# Nanobody substitutions against a RidA family protein

The target is a RidA family protein from Gammaproteobacteria.

Target sequence: MYRRKNEKIINTKAAPAAIGPYSQGVSFGNLVMTSGQLPLDPTTMAFPEGGVREQTRQSLLNLKAVLEQSGASLDTVLKTTCFLAKMEDFSVFNEVYSEFFGDSGAPARSCIQAGKLPKEALVEIEAIAYIK

Starting nanobody sequence: DVQLVESGGGLVQAGGSLRLSCAASGFTDRVIVAYWGRQAPGKGREWVSGINLVNDAIAYASSVKGRFTISRDNAKNTLYLQMNNLKPEDTALYYCARITFNPRTGEWEDYWGQGTQVTVSS

Folding the sequences together gives this model.
Amino acid sequence: MYRRKNEKIINTKAAPAAIGPYSQGVSFGNLVMTSGQLPLDPTTMAFPEGGVREQTRQSLLNLKAVLEQSGASLDTVLKTTCFLAKMEDFSVFNEVYSEFFGDSGAPARSCIQAGKLPKEALVEIEAIAYIK
Amino acid sequence: DVQLVESGGGLVQAGGSLRLSCAASGFTDRVIVAYWGRQAPGKGREWVSGINLVNDAIAYASSVKGRFTISRDNAKNTLYLQMNNLKPEDTALYYCARITFNPRTGEWEDYWGQGTQVTVSS
Repeated sequence: MYRRKNEKIINTKAAPAAIGPYSQGVSFGNLVMTSGQLPLDPTTMAFPEGGVREQTRQSLLNLKAVLEQSGASLDTVLKTTCFLAKMEDFSVFNEVYSEFFGDSGAPARSCIQAGKLPKEALVEIEAIAYIK
Repeated sequence: DVQLVESGGGLVQAGGSLRLSCAASGFTDRVIVAYWGRQAPGKGREWVSGINLVNDAIAYASSVKGRFTISRDNAKNTLYLQMNNLKPEDTALYYCARITFNPRTGEWEDYWGQGTQVTVSS
């Protein structure tokens, strides 16, 4: 893809296609930034059955796919920003989150309740990471 | 006005085939997914097969993979579902659907047709 010097657009079919004026992720040198990952199945563009547990897992799988396409990984994430539809879902969200990032050495994190997420998602997660 | 009109349903014996059609009109926003769903009596809606129009990926529910084939004719604005080797458990109201997205407002919309009945006898 054509961009400025040292910029690369990240695009993978293993994550939901970008459907608006944004990329799934962009890298500059070894720094990677992802778009917020809605819990959409990349093929059906629908949410998984269930609630915040299933949606958190799908959002993190999508995030992982974008990071790996860039050459980064969950292990090289520096910062996440997590948006919840309802803060009362935090404990369940956090259980799934810790399955992916672990309890020690986890990235910096902000987690807030949003007014309304796109397609009425229960969760959306974005990351800043680096390529080793 | 947005319209989705299904046709091609009917009564068929097990092992038989049907081809469903869904004519679409009136869409002005970007359509990102076109798909078929079904609803058996007393049950929730089940996703059957779809085409992601952004990347052309096609997917099938495991219950129909290998027996059903989704296709489209862009010139006719029509989505098709070829259903082969039909089983009594495929009996349902089959509906087509579209998901649209307006990238300027961020709005998502789901549209469904009225459906066409498929009944598979033993």

All structures and binding effects here are computational predictions, not experimental measurements.

## Design 1: Pro103Leu

Pro103Leu, in the binder's CDR3, is predicted to improve binding greatly over the starting sequence. Proline has no stable contact with the target, whereas leucine brushes target Ile19 and Gly20. The contact is light for so large a gain, so removing proline's backbone constraint may also help. This design becomes the template, the best so far, on which new designs are built and judged.

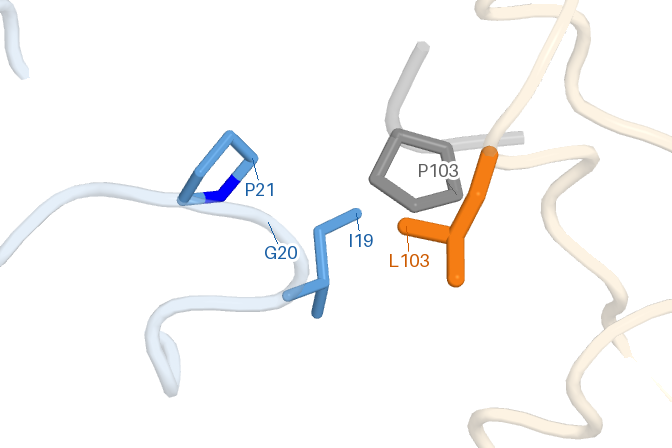
Pro103Leu is shown with the old side chain gray, the new one orange, and target Ile19, Gly20 and Pro21 blue. Throughout, dashed lines are the polar contacts of just the one model drawn; the text goes by what most predictions agree on, which may be fewer bonds.

## Design 2: Arg30Leu and Leu103Ile

With Arg30Leu in CDR1 and Leu103Ile, predicted binding is reduced. Binder Arg30 hydrogen-bonds to the backbone of target Ile19, which a leucine side chain cannot do, and Ile103 loses the light contacts of Leu103. Either loss could matter, although binder Trp108 gains contact with target Met45. The template stays.

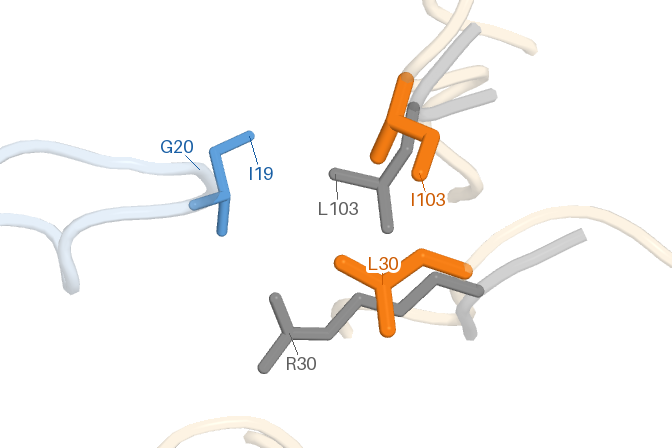
Arg30Leu and Leu103Ile are shown with target Ile19 and Gly20.

## Design 3: Asn55Asp and Phe101Ile

Combining Asn55Asp in CDR2 with Phe101Ile in CDR3 is predicted to impair binding severely. Binder Asn55 rests against target Lys13, but aspartate only grazes it and Ala17, despite a charge that complements lysine. Binder Ile101 still meets target Ile19, while binder Ile32 loses target Met45. Looser packing may be responsible, and neither substitution is kept.

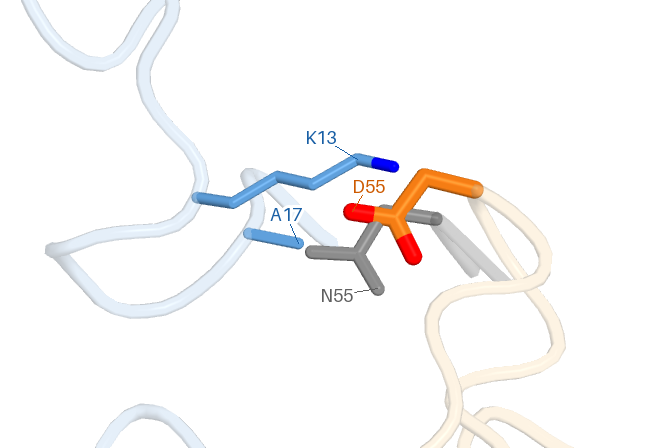
Asn55Asp is shown with target Lys13 and Ala17.

## Design 4: Thr100Val

The Thr100Val design is predicted to bind far worse and is set aside. Neither side chain at this CDR3 position steadily contacts the target, so direct contacts do not explain the result, though binder Trp47 loses target Thr43. Valine resembles threonine in shape but lacks its hydroxyl, which may support the loop's conformation.

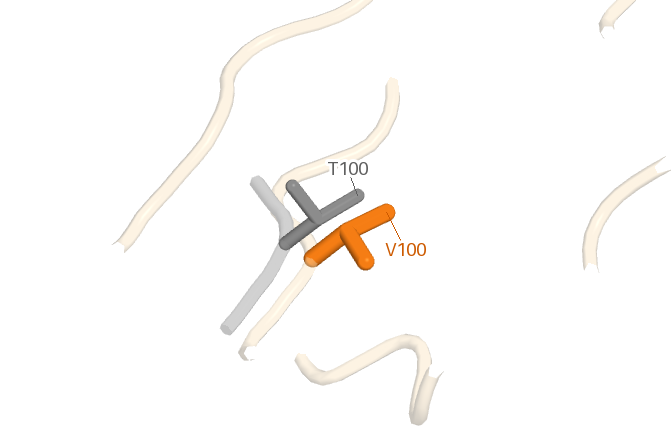
Thr100Val is shown with no target residue near enough to draw.

## Design 5: Arg30Ile and Ile99Leu

Arg30Ile with Ile99Leu in CDR3 leaves predicted binding essentially unchanged. Binder Ile99 skims target Thr44 and Met45, whereas leucine settles against Met45 and Lys119. Binder Asn52 and Val54 also gain contacts with target Thr43 and Ile19, respectively. However, the Arg30 hydrogen bond disappears, and binder Trp108 leaves target Ile19 and Leu40. Gains and losses plausibly cancel, and the template is retained.

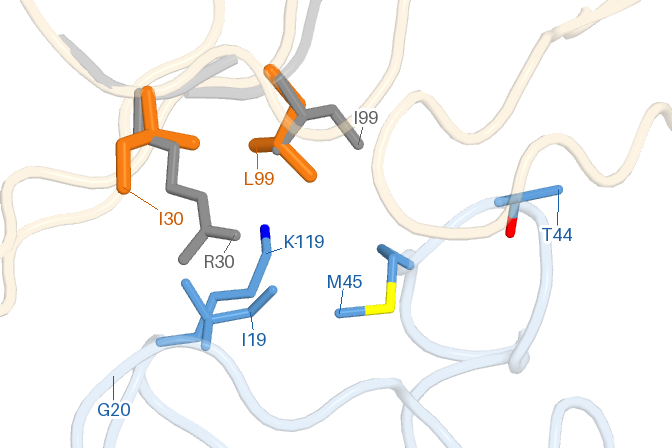
Arg30Ile and Ile99Leu are shown with target Ile19, Gly20, Thr44, Met45 and Lys119.

## Design 6: Ile32Leu and Val54Ile

Ile32Leu in CDR1 and Val54Ile in CDR2 are together predicted to impair binding. Binder Ile32 spans target Ile19 and Met45, but leucine reaches only Ile19. Binder Ile54 keeps target Ala17 and adds Ile19, and binder Val33 gains target Thr44. The lost bridge at position 32 may outweigh these additions. The pair is dropped.

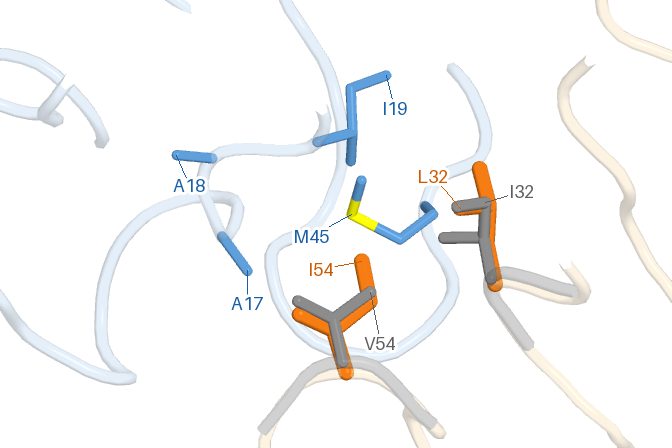
Ile32Leu and Val54Ile are shown with target Ala17, Ala18, Ile19 and Met45.

## Design 7: Ile32Pro and Ile99Leu

Predicted binding is sharply reduced by Ile32Pro with Ile99Leu, so the template stands. The complex cannot be modelled reliably, leaving no new contacts to compare. Proline is the likelier cause, since Leu99 is tolerated in design 5 and proline could distort CDR1 where it meets target Ile19 and Met45.

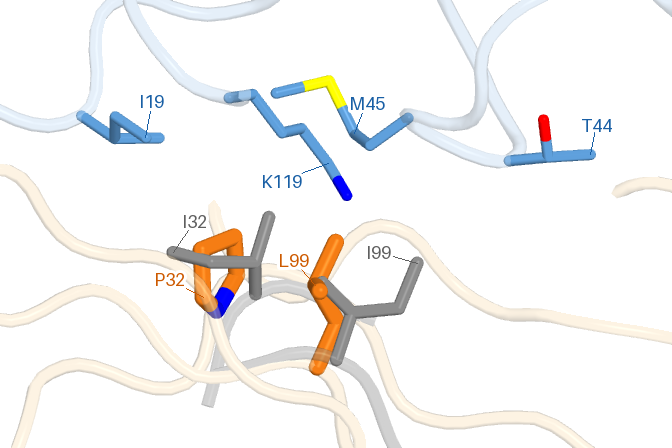
Ile32Pro and Ile99Leu are shown with target Ile19, Thr44, Met45 and Lys119.

## Design 8: Val54Ile and Ala57Leu

Val54Ile and Ala57Leu, both in CDR2, are predicted to improve binding. Binder position 54 stays against target Ala17. Binder Ala57 only grazes target Lys13, while leucine extends that light contact to Pro42 and Thr43. The larger nonpolar side chains may fill space beside these target loops, though their contributions cannot be separated. Both enter the template.

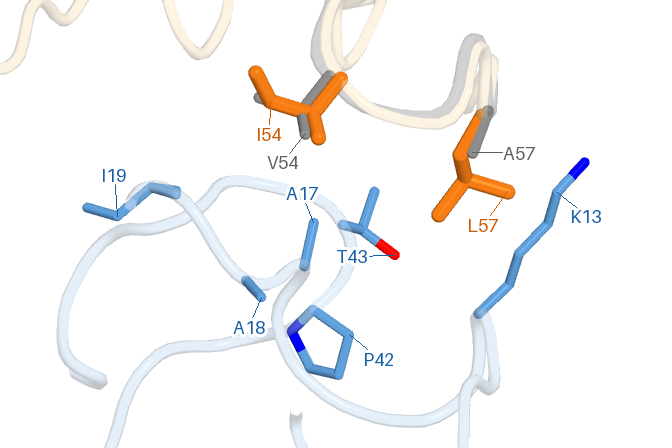
Val54Ile and Ala57Leu are shown with target residues including Lys13, Ala17, Pro42 and Thr43.

## Design 9: Ile54Ala and Leu57Ala

A design carrying Ile54Ala and Leu57Ala is predicted to bind much worse. Binder Ala54 scarcely reaches target Ala17, and binder Ala57 has no lasting contact. Binder Asn52 gains a hydrogen bond to the backbone of target Pro42, but this apparently cannot replace the lost nonpolar bulk. The template keeps Ile54 and Leu57.

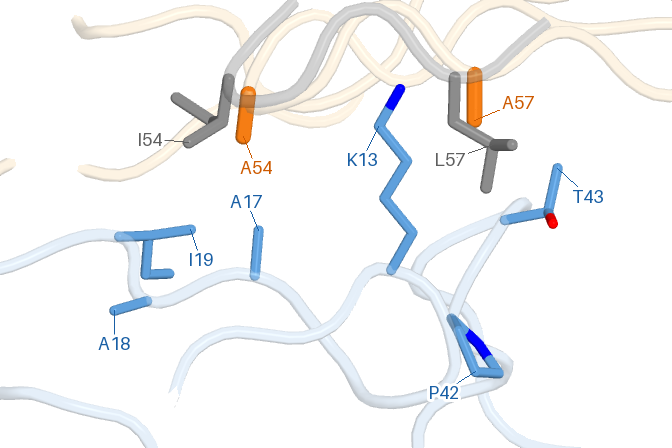
Ile54Ala and Leu57Ala are shown with target residues including Lys13, Ala17, Pro42 and Thr43.

## Design 10: Ile32Val and Ala59Tyr

Pairing Ile32Val with Ala59Tyr in CDR2 greatly reduces predicted binding. Valine retains target Ile19 and Met45, and tyrosine adds target Thr44 to alanine's contact with Thr43, while binder Trp47 loses Thr43. These changes do not readily explain so large a drop. Tyrosine may crowd the loop, or valine may fit less snugly. Neither is carried forward.

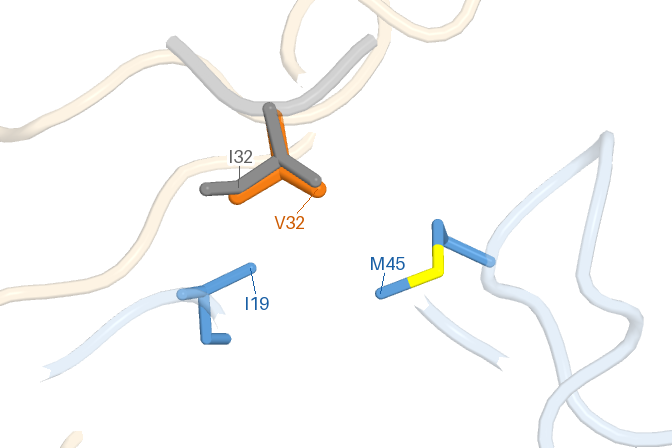
Ile32Val is shown with target Ile19 and Met45.

## Design 11: Leu103Phe

On its own, Leu103Phe is predicted to impair binding. Leucine lies lightly along target Ile19, Gly20 and Pro21, whereas phenylalanine presses on Gly20, and binder Trp47 loses target Thr43. A rigid ring may suit this stretch of backbone less well than a smaller aliphatic group. Leu103 remains.

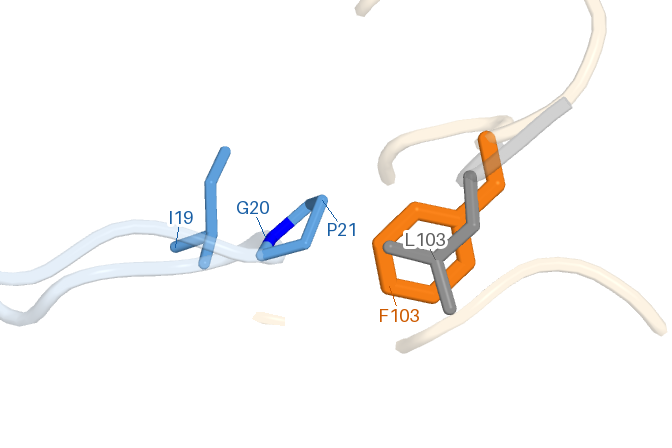
Leu103Phe is shown with target Ile19, Gly20 and Pro21.

## Design 12: Ile54Val and Phe101Val

With Ile54Val and Phe101Val, the nanobody is predicted to bind worse. The positions keep their respective partners, target Ala17 and Ile19, so the contact pattern gives no explanation. Both side chains shrink and probably bury less nonpolar surface. The template is unchanged.

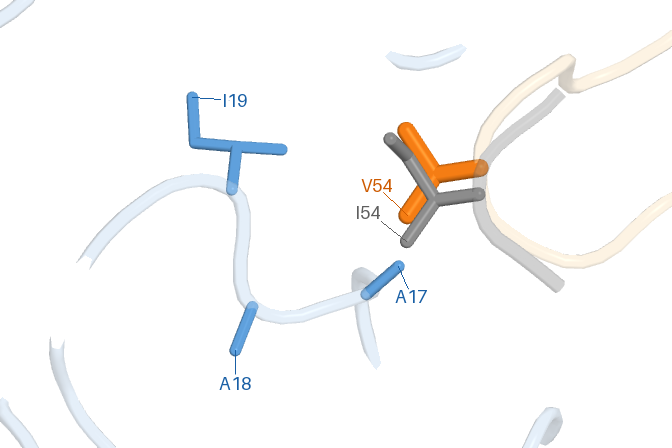
Ile54Val is shown with target Ala17, Ala18 and Ile19.

## Design 13: Phe101Trp and Asp110Glu

The CDR3 substitutions Phe101Trp and Asp110Glu are predicted to impair binding strongly and are discarded. Tryptophan keeps target Ile19 and adds Gly20, while glutamate loses aspartate's marginal contact with target Lys119. Binder Asn52 and Leu57 gain contacts, and binder Trp47 loses target Thr43. The cause is unclear, but the larger ring may shift how the binder sits.

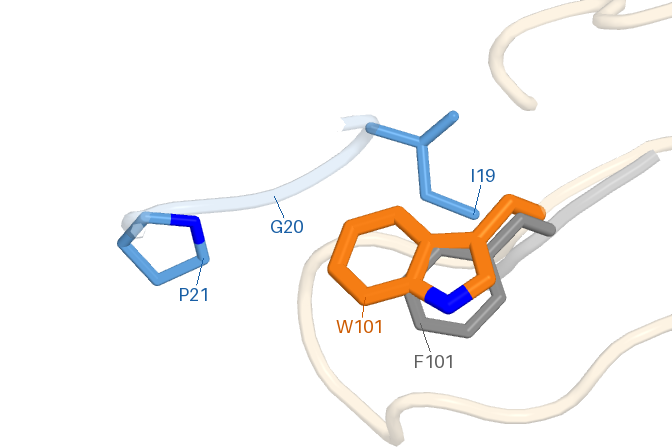
Phe101Trp is shown with target Ile19, Gly20 and Pro21.

## Design 14: Arg30Thr and Asn52Pro

Predicted binding falls steeply with Arg30Thr and the CDR2 substitution Asn52Pro. No dependable model of the complex emerges. In the template, binder Arg30 bonds to the backbone of target Ile19, and binder Asn52 lies near target Ala17, Pro42 and Met45. Proline may deform CDR2, though its effect is not isolated. Neither substitution is adopted.

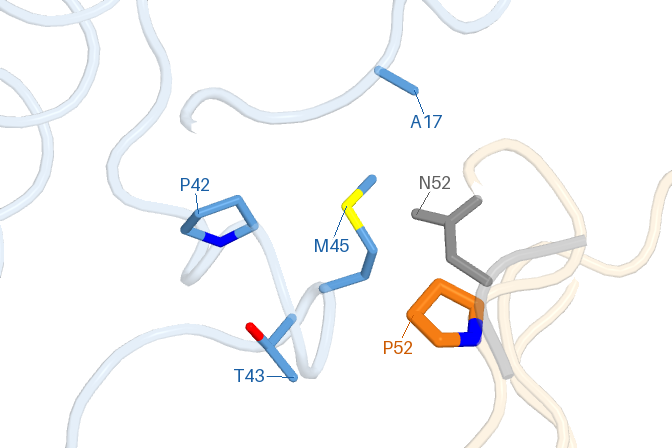
Asn52Pro is shown with target Ala17, Pro42, Thr43 and Met45.

## Design 15: Asn55Tyr and Ile99Leu

Asn55Tyr together with Ile99Leu is predicted to improve binding. Binder Asn55 engages only target Lys13. Tyrosine lies against target Lys13, Pro16 and Ala17, and hydrogen-bonds to Gln24 and the backbones of Thr12, Ala15 and Ala17. Its ring and hydroxyl seem suited to a loop offering both nonpolar surface and polar backbone.

At binder position 99, light contact with target Thr44 and Met45 gives way to packing against Lys119. Binder Asn52 gains hydrogen bonds to the backbones of target Pro42 and Thr43, while binder Arg30 loses its bond and Trp47 loses target Thr43. Both substitutions are kept, and neither can take sole credit.

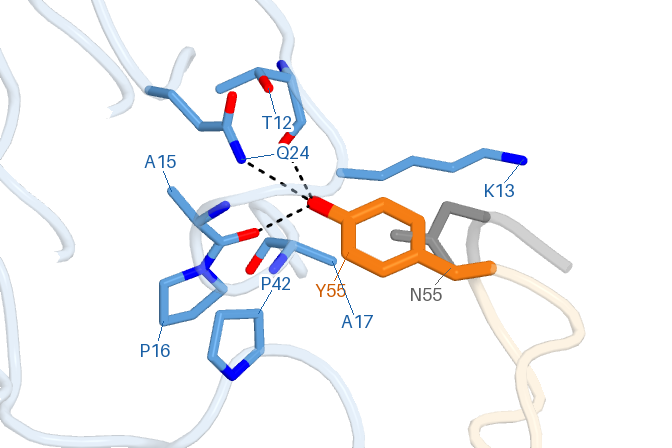
Asn55Tyr is shown with target residues including Thr12, Lys13, Ala15, Pro16, Ala17 and Gln24.

## The final design

Design 15 is the best overall and is predicted to bind far better than the starting nanobody. It carries Val54Ile, Asn55Tyr, Ala57Leu, Ile99Leu and Pro103Leu.

Final sequence: DVQLVESGGGLVQAGGSLRLSCAASGFTDRVIVAYWGRQAPGKGREWVSGINLIYDLIAYASSVKGRFTISRDNAKNTLYLQMNNLKPEDTALYYCARLTFNLRTGEWEDYWGQGTQVTVSS

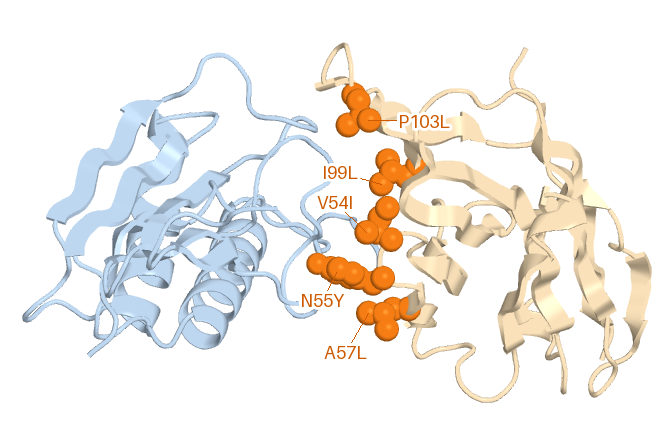
The final complex shows the target in pale blue, the binder in pale orange, and side chains differing from the start as orange spheres.

## What this target wants from a binder

The predictions favor nonpolar cover over target Ile19 and Met45. Binder Ile32 and Trp108 span both, supported by Phe101 on Ile19 and Val33 on Met45. Binder Leu99 and Trp108 meet target Lys119, and framework Trp47 rests on target Thr44.

In CDR2, they favor hydrogen bonds to the target's loop backbones from Asn52 and Tyr55, alongside sizeable aliphatic side chains at 54 and 57. At binder position 103, leucine is preferred to proline or phenylalanine, and at 100 threonine is preferred to valine despite making no steady contact.

The predictions disfavor designs with proline at binder position 32 or 52, alanine at 54, aspartate at 55, tyrosine at 59, or the other tested replacements of Ile32 and Phe101, although all these warnings come from paired substitutions. Throughout, side-chain fit appears to matter more to predicted binding than added bulk or extra contacts alone.